# A nanobody against an exposed strand of SecB

An exposed protein strand poses a double chemical problem: its backbone needs precisely placed hydrogen-bond partners, while the side chains around it mix greasy, polar and charged groups. The target here, the preprotein translocase subunit SecB from Flavobacteriaceae, offers such a strand, with hydrophobic residues and an acidic loop nearby. Every structure and binding effect described below is a computational prediction, not a measurement.

Target sequence: MKKSDISIEIFNAKALSFQVNNDNVFEGDLKFENINIALNSEFQIDEKNSAVGVKIDLTVILKENEKDLFGLSSFFEFGVYDLKDVLIKKDKNNILDSKFARKLLNIAIGGSRGMLSVYLSSTQYKGFTLPIANIPDDFFED

Starting nanobody: QVQLVESGGGLVQVGGSLRLSCVVSGSIIIFYILGWYRQAPGKRREMVADIFDYDDINYAGSVKGRFTISRDNAKKTSYLQMNNVKPEDTGVYYCRLRLRETYWGQGTQVTVSS

The predicted pose of the binder on its target:
């Protein structure tokens, strides 16, 4: 069985936190040239329950002074059929196969994009959409 | 937990070159601000170079044309190439990563001697 064909399901998808800075410090249009995006993720492998957790931390920052504009933390729990088939031994630890990890990450980023759009809809940042993240094929290779 | 480890500091003669490295671990980073800062004795920590989303780069005026910041995503490493160093470049150099929070390395000493 090819590792990229492993069956998955979403057990849970939730926002952990959302914050928005309500100060009127920014008077211009919200443009990509004026902001930076900070986005990082962590995986949690639960072999006992055949599950993988993916945490997304996202913050949008004003480039001029690095003031936070808004942020979202989210968590996605995936059930992974035959989880052992997508684990690779590296040193002392098991890690996820690179293609499989990228697949889960893309799903989690997409879910976070949707959550963020809903949270922002009642704020001054209405209409901001997280851009598509281009995650290269070798992103997870060591 | 995010960790930053600098290396490559040391003694360098005026006009010489030195390459600093910063290895990032403990998180998968997709978008971020990465930079190098320095602190001379008795002075405040100052920006040397920042690299932003889409490889937008900003240098302090005092190092522009002499220093180059870069990154290697495959090695999860940032570099600061220091050329034509001056006595004013002496100090502790810190790697900085801006995510939701700001993370700093422990610092690496650079000493420029005549």
């Amino acid at each position: 069985m090819k590792k990229s064909d492993i069956s998955i399901e979403i057990f849970n998808a939730k926002a952990l936190s959302f914050q928005v800075n309500n100060d009127n410090v920014f008077e211009g249009d919200l443009k990509f040239e004026n902001i930076n995006i900070a986005l990082n993720s962590e995986f949690q492998i639960d072999e006992k329950n055949s599950a993988v957790g993916v945490k997304i931390d996202l913050t949008v920052i004003l480039k001029e002074n690095e003031k936070d504009l808004f942020g979202l933390s989210s968590f996605f729990e995936f059930g992974v059929y035959d989880l052992k088939d997508v684990l690779i031994k590296k040193d002392k630890n098991n890690i996820l196969d690179s293609k499989f990890a990228r697949k889960l990450l893309n799903i989690a980023i997409g879910g976070s994009r949707g959550m963020l759009s809903v949270y922002l809809s009642s704020t001054q940042y209405k209409g901001f959409t997280l851009p598509i993240a281009n995650i290269p094929d070798d992103f997870f290779e060591d | 937990q995010v960790q930053l480890v600098e290396s490559g500091g040391g003694l360098v003669q005026v006009g010489g070159s030195l390459r600093l490295s910063c290895v990032v671990s403990g998180s998968i980073i997709i978008f971020y601000i990465l930079g190098w800062y320095r602190q001379a004795p008795g002075k405040r920590r100052e920006m040397v170079a920042d690299i932003f989303d889409y490889d937008d780069i900003n240098y302090a005026g005092s190092v522009k044309g002499r220093f180059t910041i870069s990154r290697d995503n495959a090695k999860k490493t940032s570099y600061l190439q220091m050329n034509n160093v001056k006595p004013e470049d002496t100090g502790v150099y810190y790697c900085r990563l801006r995510l939701r929070e700001t993370y700093w390395g422990q610092g690496t000493q650079v000493t420029v001697s005549s």

Numbering is sequential along each chain and follows no antibody scheme. Each variant is made from, and compared with, the working design, the best one so far.

## The target strand and its flanks

The first variant combines I28->T, D53->Y and R98->W, and predicted affinity falls sharply. In the starting binder, I28 of CDR1 nestles against target F43, F139 and F140, D53 of CDR2 hydrogen-bonds to target N36 and I37, and R98 of CDR3 forms salt bridges with target E66 and D68. Tryptophan cannot supply that charge, but the variant has no reliable modelled position, and no single mutation can be blamed.

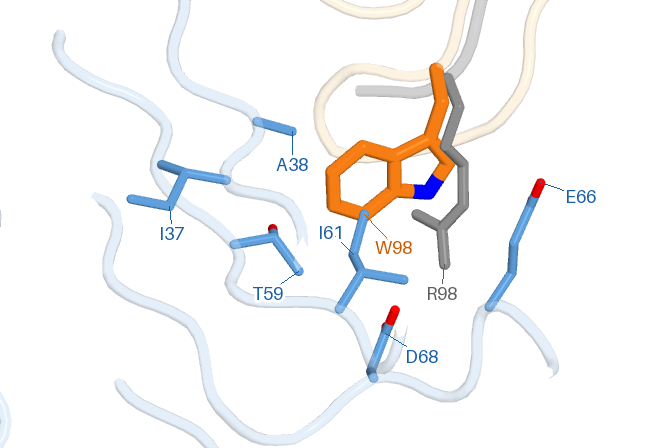
R98->W overlaid on the earlier pose near target I61, E66 and D68, with the old side chain gray, the new one orange and target residues blue. These views use one predicted model apiece and draw its polar contacts as dashes; a bond that most other predictions lack is treated as absent in the text.

Together, I29->Y, F31->M and D53->G are predicted to weaken binding greatly. Binder I29 only grazes the target, whereas F31 lies against target I37, A38, L39 and A133 and pairs its backbone with L39. Methionine and glycine may leave the loops too flexible, though the placement is too uncertain to tell.

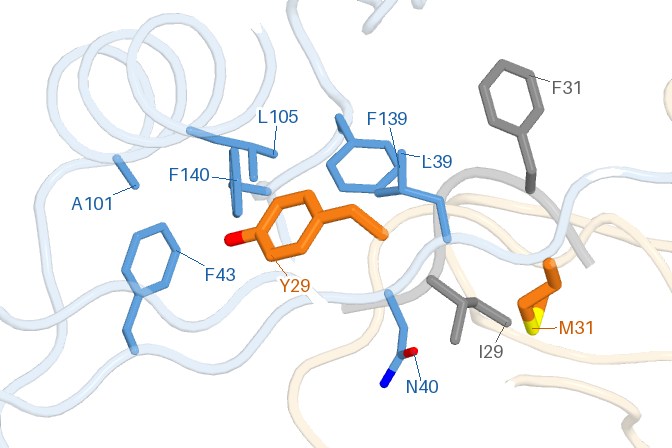
F31->M and I29->Y overlaid on the earlier pose, with target L39, N40 and F139.

With I28->L, F31->I and R96->G, computed binding goes down steeply and no dependable pose emerges. The CDR1 mutations keep hydrophobic character but alter shape, while glycine removes binder R96's salt bridge to target E66. Either kind of change could be responsible.

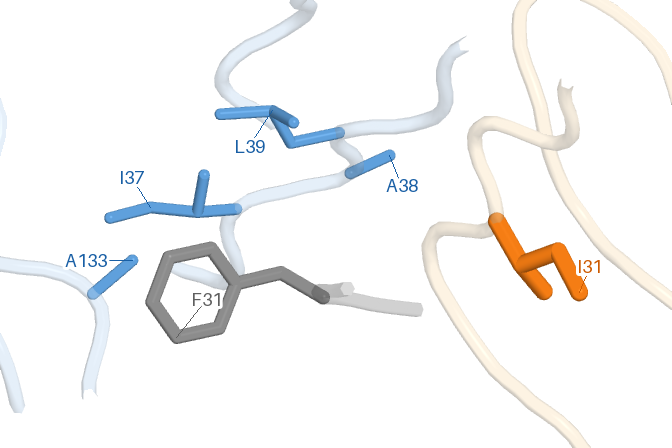
F31->I overlaid on the earlier pose, with target I37, A38, L39 and A133.

T102->I alone gives a far poorer predicted binder, which cannot be placed with confidence. This CDR3 threonine has no lasting contact with the target, so the contacts do not explain the result.

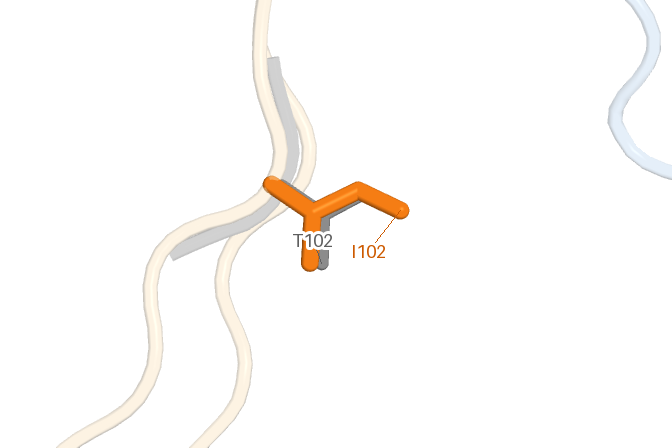
T102->I, with no target residue close enough to be drawn.

Combining I29->L, F31->L and Y54->W is predicted to destabilize the complex severely. Binder I29 and Y54 sit at the fringe, the latter just brushing target P131, while F31 lies along the strand. The mutations look chemically mild, and without a trustworthy pose their effects cannot be separated.

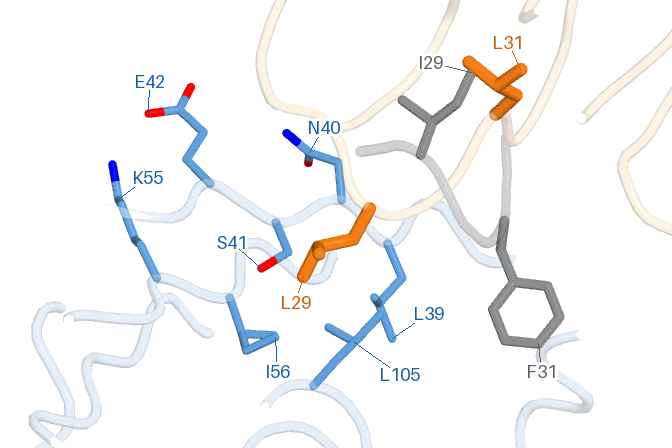
F31->L and I29->L overlaid on the earlier pose, with target L39, N40 and L105.

## CDR2 and its neighbouring loops

With D53->S, predicted affinity rises sharply. Serine keeps aspartate's hydrogen bonds to target N36 and the I37 backbone, bonds further to N36, and fits snugly against both residues. Next door, binder Y54 settles onto target F32, I37 and P131, although binder R98 loses its salt bridge to target E66. A small, neutral hydroxyl probably suits this spot because it hydrogen-bonds without the cost of burying a charge. This variant becomes the working design.

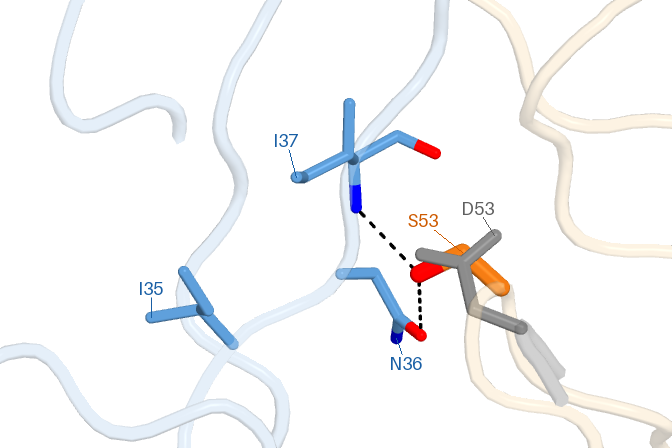
D53->S beside target I35, N36 and I37.

The variant carrying S27->R, F52->N and R98->Y is a much poorer predicted binder, with no settled pose. It replaces a small serine that hydrogen-bonds to target N40 and S41, a ring resting on target N36 and K63, and the charge paired with target D68. Any of these losses could matter.

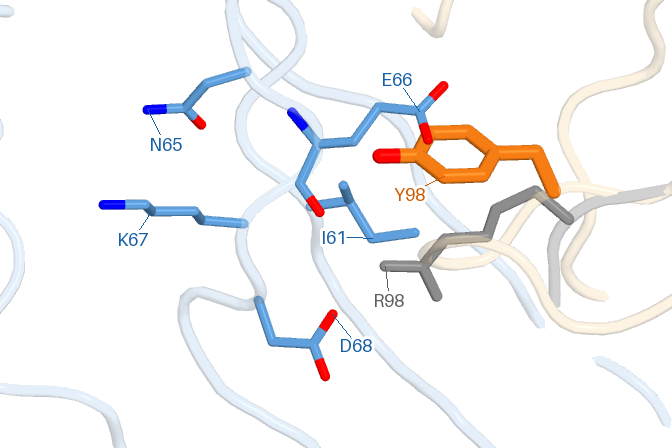
R98->Y overlaid on the earlier pose, with target I61, E66 and D68.

Computed binding goes down heavily with I29->D, F52->L and R98->H, and the pose is again uncertain. Aspartate puts charge near target L39 and F139, leucine replaces the ring against N36, and histidine is too short and weakly charged to mimic arginine at D68. Every replacement of binder R98 accompanies a large drop, but always alongside other mutations.

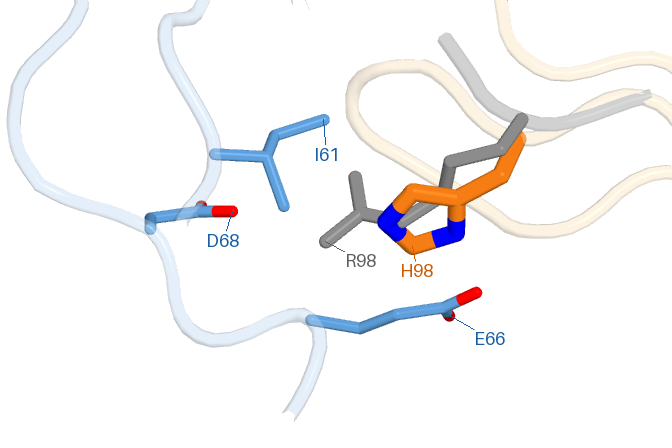
R98->H overlaid on the earlier pose, with target I61, E66 and D68.

## CDR3, the acidic loop and the sheet face

On its own, R96->I is predicted to weaken binding greatly, leaving no reliable pose. Arginine forms a salt bridge with target E66, which a hydrocarbon side chain cannot do. Losing that pairing is a plausible cause.

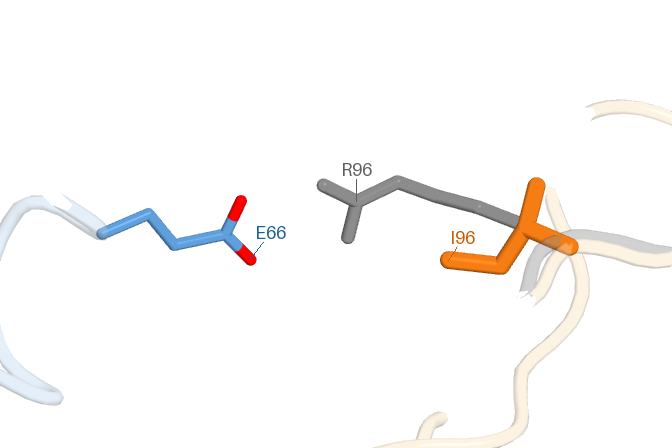
R96->I overlaid on the earlier pose, with target E66.

Predicted affinity falls steeply with L99->G, and the binder's position becomes unclear. The leucine covers target A38 and N40. Glycine offers no side chain to fill that space and may also loosen CDR3.

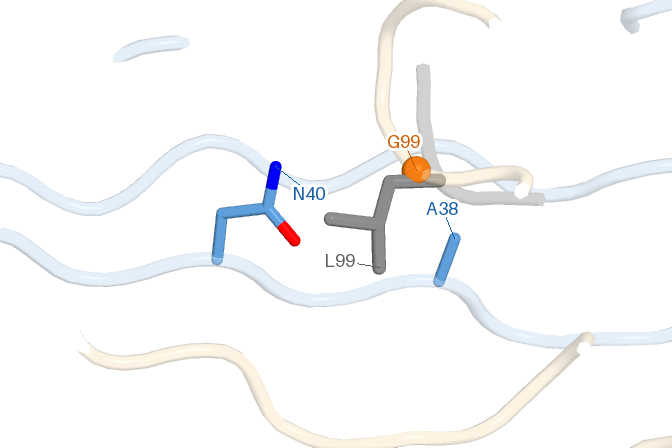
L99->G beside target A38 and N40.

R100->Q leaves computed binding about level. Arginine hydrogen-bonds to target T59 and the L58 backbone; glutamine keeps T59, gives up L58, bonds to N40 and leans on D57. One set of polar contacts appears to substitute for another, so charge seems dispensable here. The working design keeps R100.

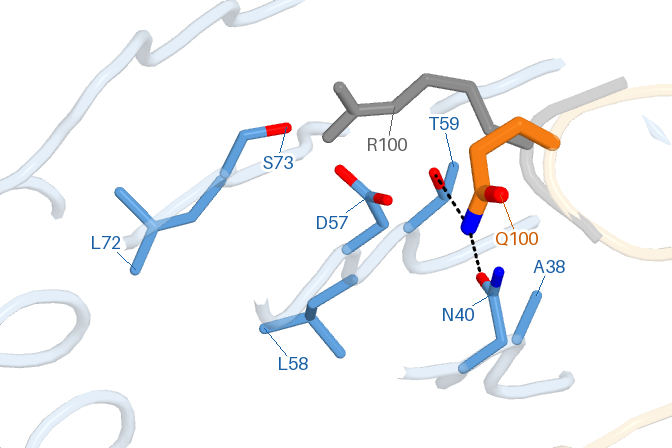
R100->Q with target N40, D57, L58 and T59.

## CDR1 and the base of CDR3

G26->L, S27->Y and F31->Y together are predicted to destabilize the complex strongly. Neither L26 nor Y27 holds a steady contact, so serine's hydrogen bonds to target N40 and S41 disappear. Y31 retains most of phenylalanine's contacts. Elsewhere, binder Y32 and K76 lose hydrogen bonds to the backbones of target I37 and F139, binder Y54 leaves target P131, and binder D50 approaches the like-charged target E66. Bulk at the start of CDR1 may shift the fit, though no mutation is isolated.

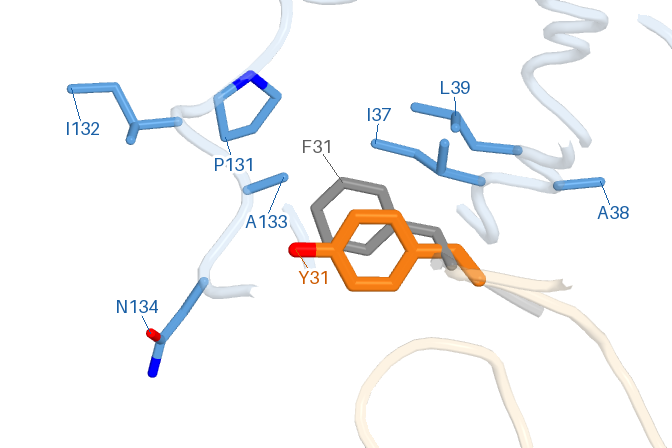
F31->Y with target I37, A38, L39 and A133.

With I28->N, I29->V and F31->L, predicted affinity rises. N28 gives up target F43 but stays against F139 and F140, keeps its backbone pairing with S41 and adds a side-chain hydrogen bond to that residue's backbone. V29 remains peripheral. L31 keeps target I37 and L39 while releasing A38 and A133. Binder K76 now rests on target F139, although binder Y32 loses its bond to target I37 and binder Y54 leaves target P131.

Asparagine's new bond may help, but the credit belongs to the set, which becomes the working design. F31->L also appeared in a much poorer variant, so its companions or the background evidently matter.

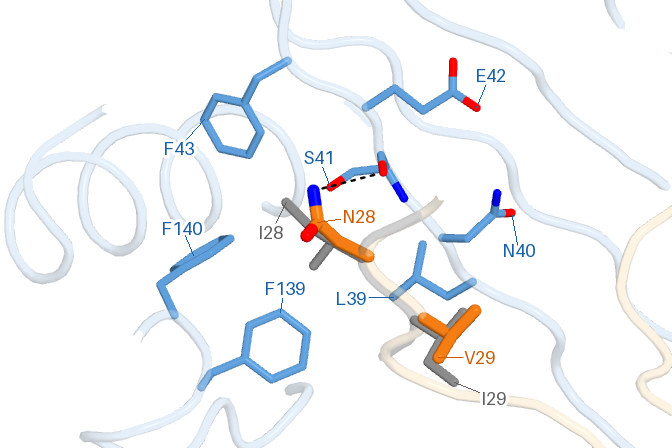
I28->N and I29->V with target L39, S41, F139 and F140.

Y32->R produces a far poorer predicted binder with no dependable placement. The tyrosine now only skims target I37, so its contacts explain little. The ring might support the shape of CDR1.

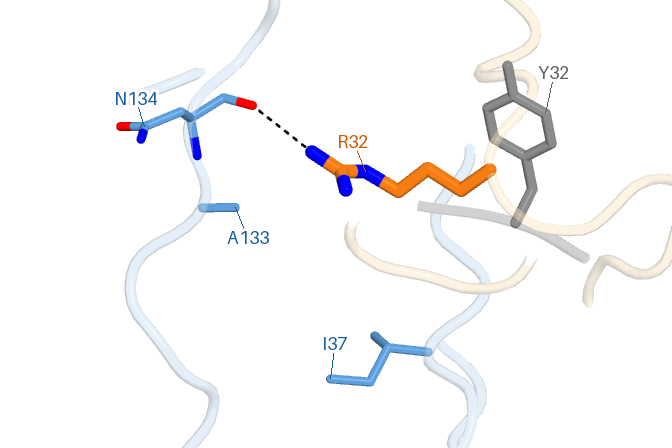
Y32->R with target I37, A133 and N134.

R96->Q sends computed binding down sharply, again without a clear pose. Glutamine can hydrogen-bond but cannot reproduce the salt bridge to target E66. Since both polar and hydrophobic neutral replacements fare badly alone, arginine's charge and reach probably matter.

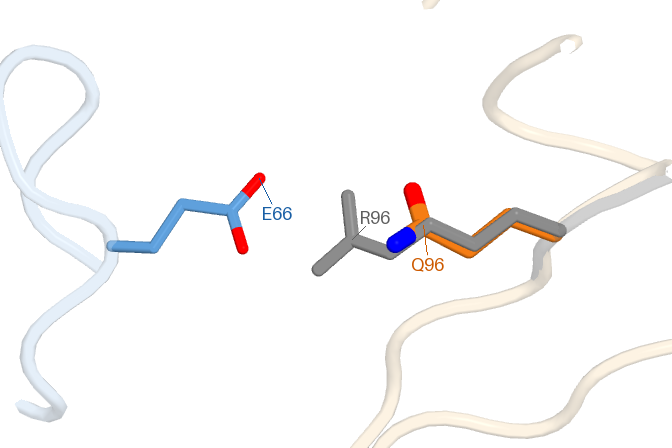
R96->Q overlaid on the earlier pose, with target E66.

## The whole interface

The best design carries I28->N, I29->V, F31->L and D53->S. It is a far better predicted binder than the starting nanobody, and its interface is modelled with confidence.

Final nanobody: QVQLVESGGGLVQVGGSLRLSCVVSGSNVILYILGWYRQAPGKRREMVADIFSYDDINYAGSVKGRFTISRDNAKKTSYLQMNNVKPEDTGVYYCRLRLRETYWGQGTQVTVSS

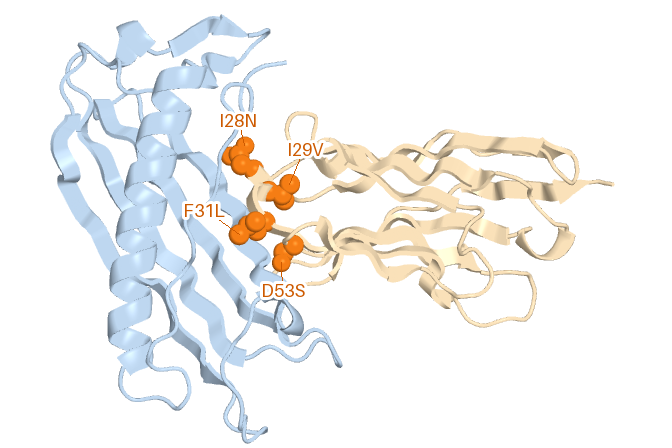
The final complex, with the target pale blue, the binder pale orange and side chains that differ from the start as orange spheres.

The predictions favor a CDR1 whose backbone pairs with target L39 and S41 through binder positions 28, 30 and 31. In the best design, small S27 and polar N28 add hydrogen bonds, while hydrophobic I30 and L31 cover the strand. In CDR2, the clearest preference is for small, neutral serine over aspartate at 53, facing target N36 and I37, with aromatic F52 and Y54 packed on either side.

In CDR3, the predictions favor arginine at 96 for target E66 and leucine at 99 over target A38 and N40. R98 is worth keeping for target E66 and D68, on less direct evidence, while position 100 accepts arginine or glutamine. They disfavor neutralizing R96, stripping the side chain from 99 and, tentatively, crowding 26 and 27. Sparse contact is no guarantee that a position is free to change, as both Y32->R and T102->I carry large predicted costs.